A nanobody against a molybdopterin synthase sulfur carrier

The surface this nanobody covered was mostly loop, with a short stretch of strand, and mixed greasy side chains with lysines and acidic residues. It belonged to the molybdopterin synthase sulfur carrier subunit from Anaerolineae.

Target sequence: MKIKVTLYYHLKEKAGTGSLEIDVPEKATIKDLKGMLEARFPALRTHLDNIMILMDKKIVLDEDVLKENAEVAFLTPVGGG

Starting nanobody: EVQLQASGGGFVQPGGSLRLSCAASGATFNIYAMGWFRQAPGKEREFVSAIKLRSTESHYYADSVKGRFTISRDNSKNTVYLQMNSLRAEDTATYYCAWRDLYGSADEYLYWGQGTQVTVSS

In silico complex, binder last:
């Protein structure tokens, strides 16, 4: 199934792109998506930990199951606030 | 059972400020994140700001509010604040606080408080 991924700030720099589409297995989780992104973009390894993720504008966790055509945003914290 | 109580909305002129509060109460907290979403009439609910409470505390903002809004937490209470400065007419909406539990699915444990109305008009 297809997932739209948005990478913000330094994640965009490390991956070389701010957005992409990726095919994932049915019932894949956010954790599975992280692993697939790290495999495709080795520079992201360790940088997807402890960040906030939105799926279709909802706060999600590693255990949450991806939905067909979901929009998944990987946010980074804003320093100072 | 967790209860969320949002307050601090009101009427303000453009350029003004408001501070929203969201207090969480109930038994033991397994809070991953608390945040603010807003919904204007005829629009979909949108993300505004969130604070992640696990590991190292971190702060997140939608692009439309960066530099104008500041999210913070009371160290001694399960209360999250949204300081809204330089308010604009497009900030007019009902603001909802939300709590994301550490476990479970997003559809079951994203808790919502009652909304508080923010109206920015000259």
């Amino acid at each position: 199934m297809k997932i739209k991924v948005t990478l913000y700030y330094h994640l965009k720099e490390k991956a070389g792109t701010g957005s992409l589409e990726i095919d994932v297995p049915e019932k894949a989780t956010i954790k599975d998506l992280k692993g697939m992104l790290e495999a495709r973009f080795p520079a992201l390894r360790t940088h997807l930990d402890n960040i906030m993720i939105l799926m279709d504008k909802k706060i999600v966790l590693d255990e949450d199951v991806l939905k067909e055509n979901a929009e998944v945003a990987f946010l980074t914290p804003v320093g100072g606030g | 059972e967790v209860q969320l109580q949002a307050s601090g909305g009101g009427f303000v002129q453009p350029g003004g400020s408001l501070r929203l509060s969201c207090a969480a109460s109930g038994a033991t907290f397994n809070i991953y994140a608390m945040g603010w979403f807003r919904q204007a009439p005829g629009k979909e609910r949108e993300f505004v700001s969130a604070i992640k409470l696990r590991s190292t505390e971190s702060h997140y903002y939608a692009d439309s509010v960066k530099g104008r809004f500041t999210i913070s937490r009371d160290n001694s209470k399960n209360t999250v604040y949204l300081q809204m400065n330089s308010l604009r007419a497009e900030d007019t909406a009902t603001y909802y606080c939300a709590w994301r539990d550490l476990y479970g699915s997003a559809d079951e444990y994203l808790y919502w408080g009652q909304g508080t109305q923010v109206t920015v008009s000259s």

Numbering ran sequentially along each chain. Every structure and every shift in binding came from computation, with nothing measured. Each mutant was built on and compared with the baseline, the best design up to that point.

The first mutant, R100F with L110Q, reduced predicted affinity. In CDR3, Arg100 had formed a salt bridge with the target's Asp64, hydrogen-bonded to its Ile59 backbone and rested against its Ile59 and Leu61. The binder's Leu110 had leaned on target Lys58. The mutant could not be placed reliably, and neither swap could be blamed alone.

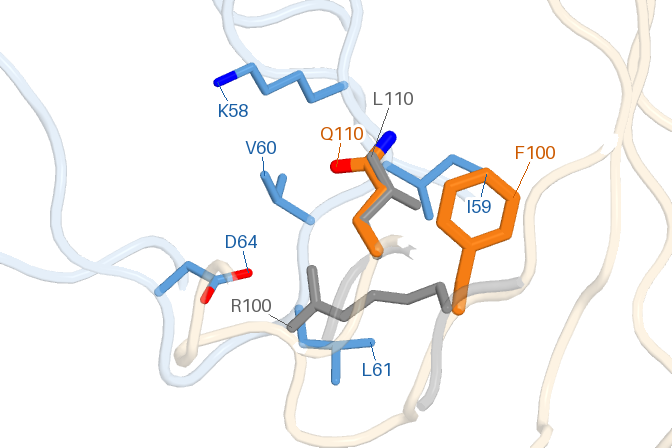
R100F and L110Q overlaid on the baseline's pose, with old side chains gray, new ones orange and target residues, including Lys58, Ile59 and Asp64, blue. Each close-up shows one of several predicted models, with close polar atoms joined by dashes; a bond that most other predictions lack is treated as absent in the text.

Incorporating Y32A and L102D was predicted to lower affinity. Tyr32 in CDR1 had covered the target's Ile59 and Leu61, while Leu102 in CDR3 only grazed its Leu61 and Glu63. No dependable binding geometry emerged. Losing the aromatic cover may have hurt, as may putting an acid near a target glutamate.

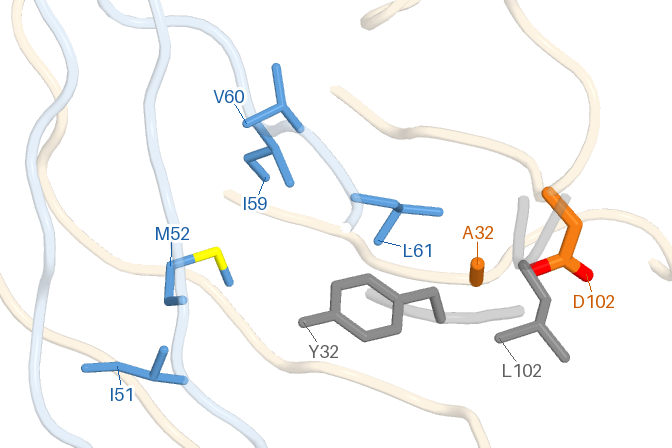
Y32A and L102D with target Met52, Ile59 and Leu61.

When S55G and D101S went into the binder, modelled affinity rose, and this became the baseline. Position 55 in CDR2 gave up a faint contact with target Asn50, while position 101 in CDR3 brushed target Leu61 both before and after. These contacts did not explain the gain.

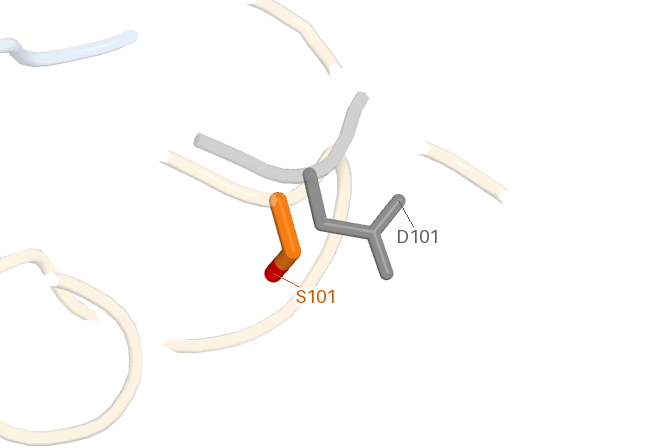
D101S, with no target residue close enough to draw.

The R100W swap sharply reduced predicted affinity and left the binder's placement uncertain. Tryptophan offered plenty of surface for the target's Ile59 and Leu61, but no positive charge for its Asp64. Made alone, this swap suggested that the site depended on arginine's charge, its slender reach, or both.

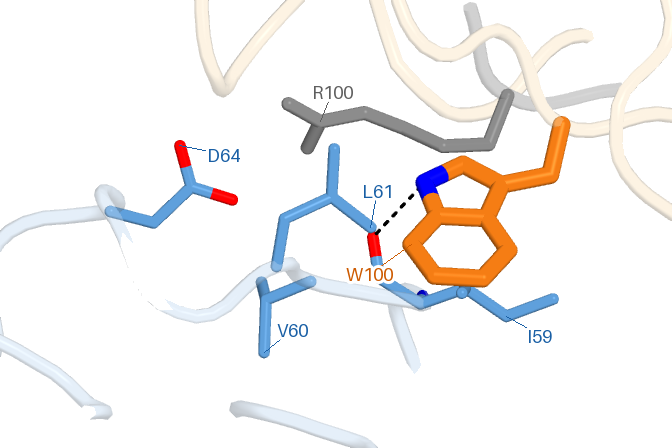
R100W with target Ile59, Leu61 and Asp64.

Introducing S58E was expected to weaken binding. Ser58 in CDR2 had only skimmed target Pro77, and the mutant gave no trustworthy complex. A longer, charged side chain may have been hard to accommodate, though so light a contact explained little.

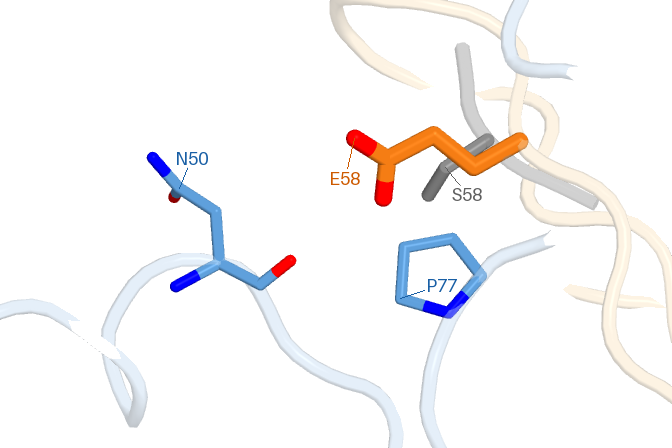
S58E with target Asn50 and Pro77.

With D107S in the binder, computed affinity fell. Asp107 in CDR3 had formed salt bridges with the target's Lys58 and Lys67, whereas serine made no lasting contact. Losing those charge pairs was the likely cost.

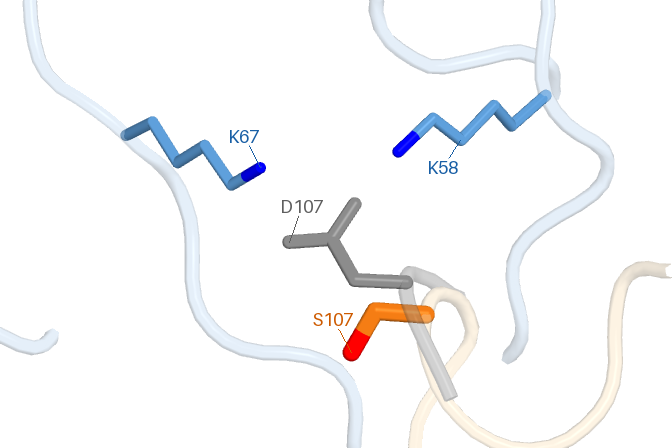
D107S with target Lys58 and Lys67.

The R100F and L102Y swaps greatly reduced predicted affinity, with no reliable fit to inspect. Phenylalanine could not reproduce arginine's bonds to the target's Asp64 and Ile59 backbone, while the binder's Leu102 had merely brushed target Leu61. Arginine's loss was the likelier cause, although the tyrosine may have contributed.

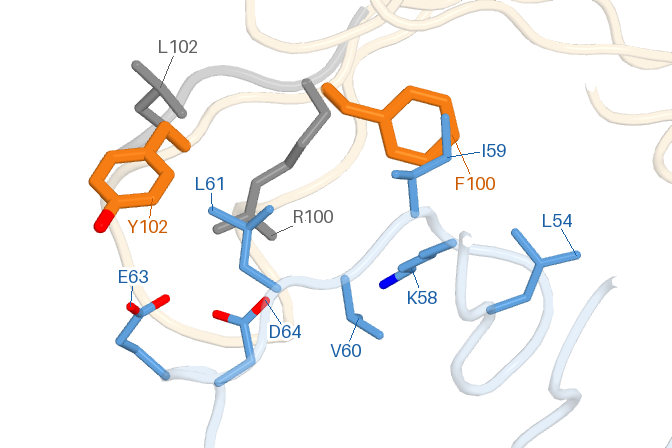
R100F and L102Y overlaid on the baseline's pose, with target Ile59, Leu61, Glu63 and Asp64.

Incorporating R100H and D107E was predicted to cut affinity steeply. Both original residues had made salt bridges, and the mutant's position on the target was unresolved. Histidine, shorter and mostly uncharged, was probably a poor partner for target Asp64. Glutamate kept the negative charge, but its own effect could not be separated.

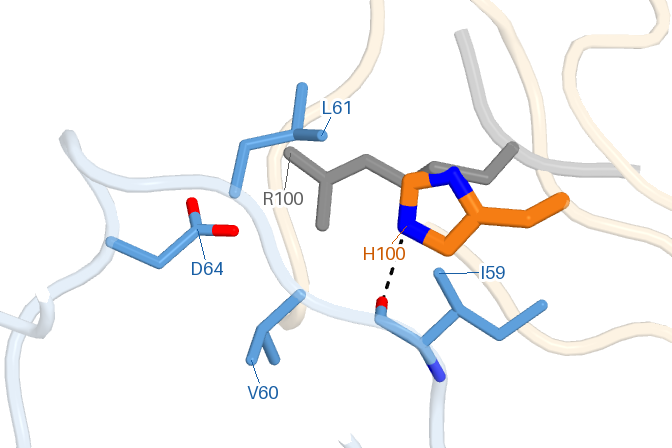
R100H with target Ile59, Leu61 and Asp64.

When Y103G and A106L were put into CDR3, predicted affinity rose substantially, and both swaps joined the baseline. Ala106 had hardly reached the target, but leucine settled against its Lys58 and Val60. Tyr103 had made no stable contact, while glycine lightly touched target Leu61 and Glu63.

Elsewhere, the binder's Phe37 gained contact with target Ile59, its Lys52 met target Met52, and its Arg45 hydrogen-bonded to the target's Lys57 backbone. The salt bridge from binder Asp107 to target Lys58 disappeared. Better hydrophobic packing and a reseated loop may have outweighed that loss, but the credit belonged to the pair.

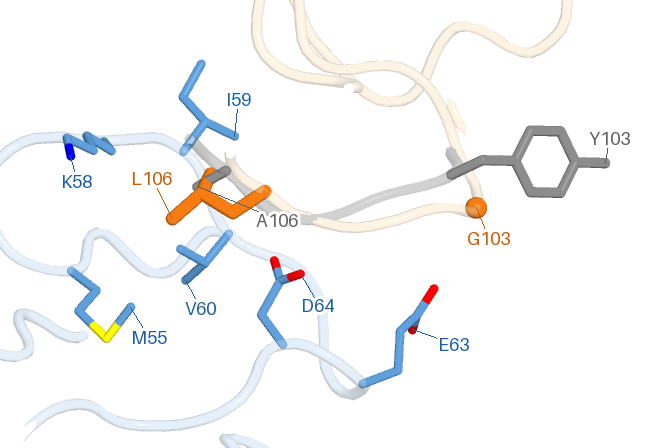
A106L and Y103G with target Lys58, Val60, Glu63 and Asp64.

The F29S and L102V swaps were about neutral for predicted affinity and were not kept. Position 29 in CDR1 had no regular target contact in either form, and valine grazed target Leu61 as leucine had. Target Met52 traded contact with the binder's Lys52 for contact with its Phe47.

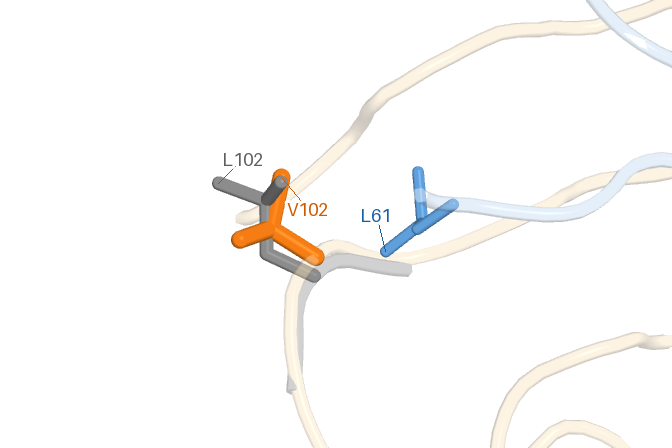
L102V with target Leu61.

Adding A50V and G103I was expected to weaken binding severely. Valine in CDR2 still lay against target Met52, while isoleucine lost glycine's light touches on target Leu61 and Glu63. Such small changes hardly explained the drop, though crowding at position 50 or strain in CDR3 was possible.

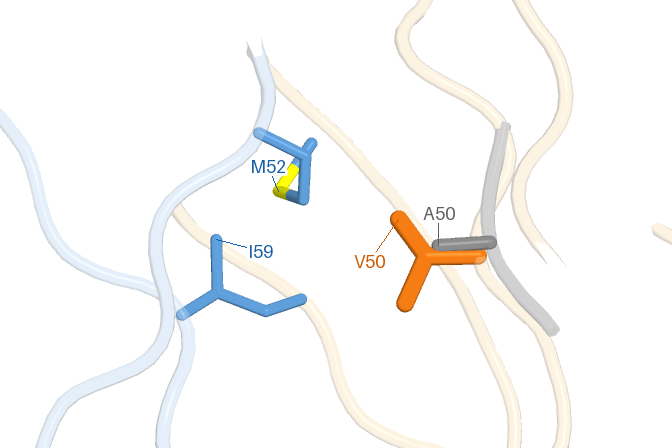
A50V with target Met52 and Ile59.

When R54G went into CDR2, modelled affinity roughly held, and the baseline stayed. Neither arginine nor glycine engaged the target consistently. New contacts from binder Phe47 to target Met52 and from binder Lys52 to target Ile51 brought no clear benefit.

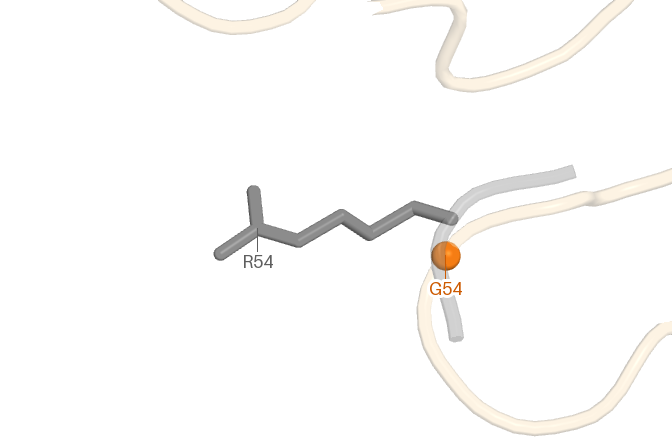
R54G, with no target residue within drawing range.

The Y32W and K52R swaps lowered predicted affinity a great deal. Tryptophan kept tyrosine's contacts with target Ile59 and Leu61 and also reached target Met52. At binder position 52, arginine stayed against target Asn50 and bonded to its backbone, but lost lysine's contact with target Met52. The hydrogen bond from binder Arg45 to target Lys57 also vanished, so the bulkier pair may have shifted the wider fit.

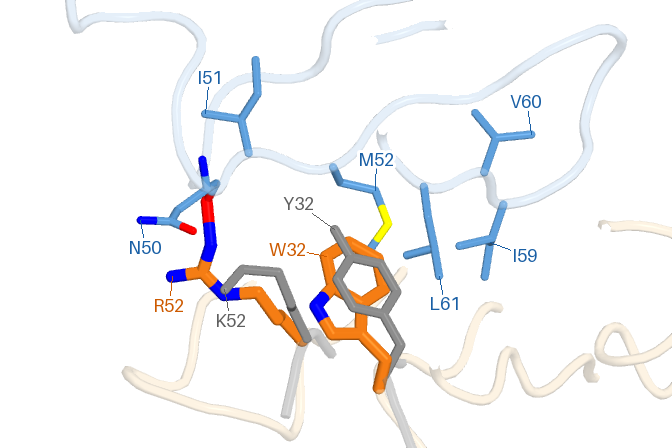
Y32W and K52R with target Asn50, Met52, Ile59 and Leu61.

Incorporating Y109G was predicted to boost affinity, and it entered the baseline. Neither residue at this CDR3 position held on to the target, but binder Phe47 picked up target Met52 and binder Lys52 picked up target Ile51. The same contacts had appeared with the neutral R54G, so they were not a sufficient explanation. An indirect effect on loop shape was plausible.

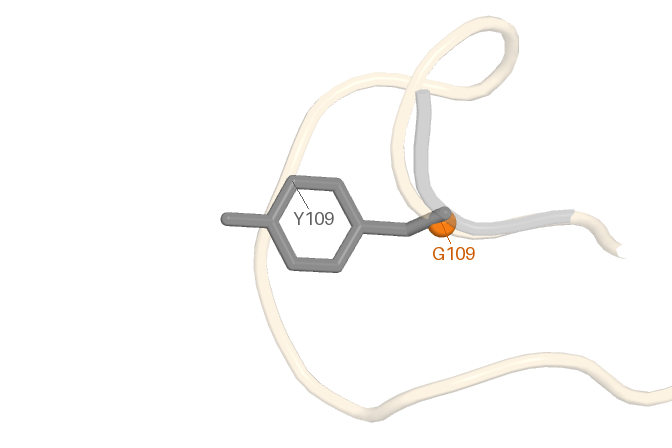
Y109G, with no target residue near enough to show.

With L102V and G104L in CDR3, computed affinity stayed about level, and neither swap was retained. Position 102 still skimmed target Leu61. Gly104 had brushed target Asp64, and leucine added only a glancing contact with target Leu61, while binder Lys52 slipped off target Met52.

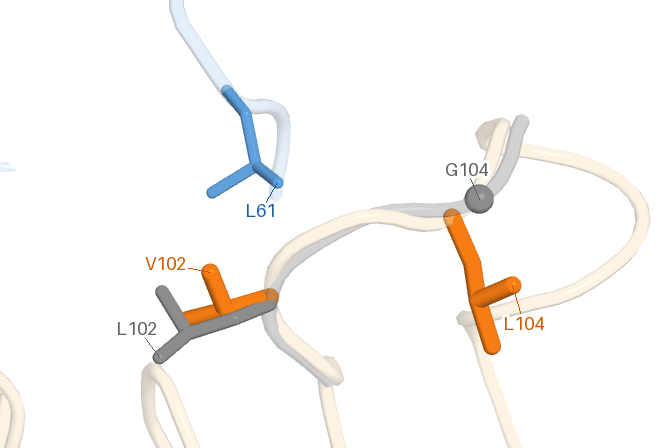
G104L and L102V with target Leu61.

The A50L and R100M swaps sharply reduced predicted affinity, leaving no credible arrangement of the complex. Methionine was long and flexible, but could not replace arginine's bonds to the target's Asp64 and Ile59 backbone. Leucine may also have crowded target Met52, where alanine had fitted.

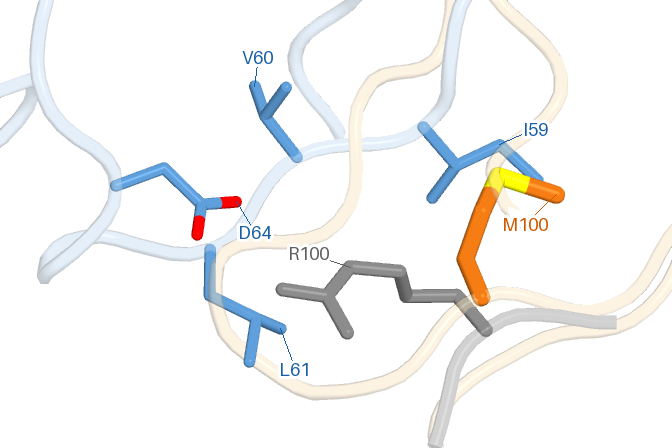
R100M overlaid on the baseline's pose, with target Ile59, Leu61 and Asp64.

The best design carried S55G, D101S, Y103G, A106L and Y109G. It was predicted to bind far better than the starting nanobody, with a confidently modelled interface.

Final sequence: EVQLQASGGGFVQPGGSLRLSCAASGATFNIYAMGWFRQAPGKEREFVSAIKLRGTESHYYADSVKGRFTISRDNSKNTVYLQMNSLRAEDTATYYCAWRSLGGSLDEGLYWGQGTQVTVSS

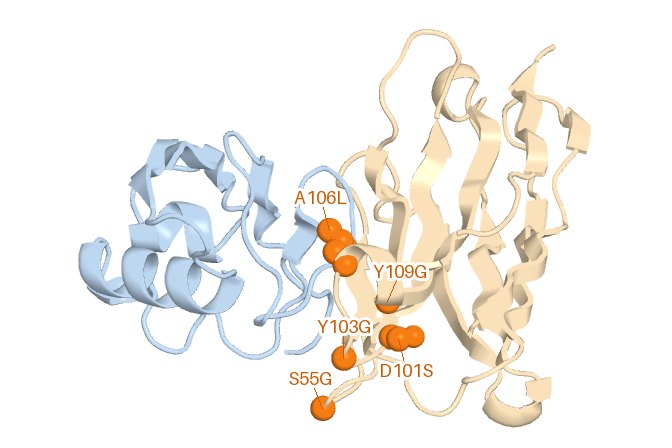
The whole final complex, with the target pale blue, the binder pale orange and side chains that differ from the start as orange spheres.

The predictions favored a binder that covered the target's greasy patches and paired with the polar groups beside them. Binder Arg100 did both, at target Ile59, Leu61 and Asp64. The binder's Tyr32 shared that patch, while its Leu106 and Leu110 lay against target Lys58. The framework aromatics Phe37, Phe47, Tyr60 and Tyr61 spread over a surface including target Met52, Leu54 and Leu75 through Val78. Binder Arg45 and His59 bonded to target backbone, and binder Asp63 and Lys66 to target Tyr9, though none of these four, nor the framework aromatics, was varied.

The modelling also favored leucine at binder position 106 together with glycine at 103, glycine at 109, and the small Gly55 and Ser101 pair. It argued most strongly against replacing Arg100, since every mutant lacking it fared worse, although only tryptophan was tried alone. Asp107 was worth keeping at least while it bridged the target's lysines. Extra bulk at binder position 50 and changes to Tyr32 or Lys52 looked risky too, on the weaker evidence of paired swaps.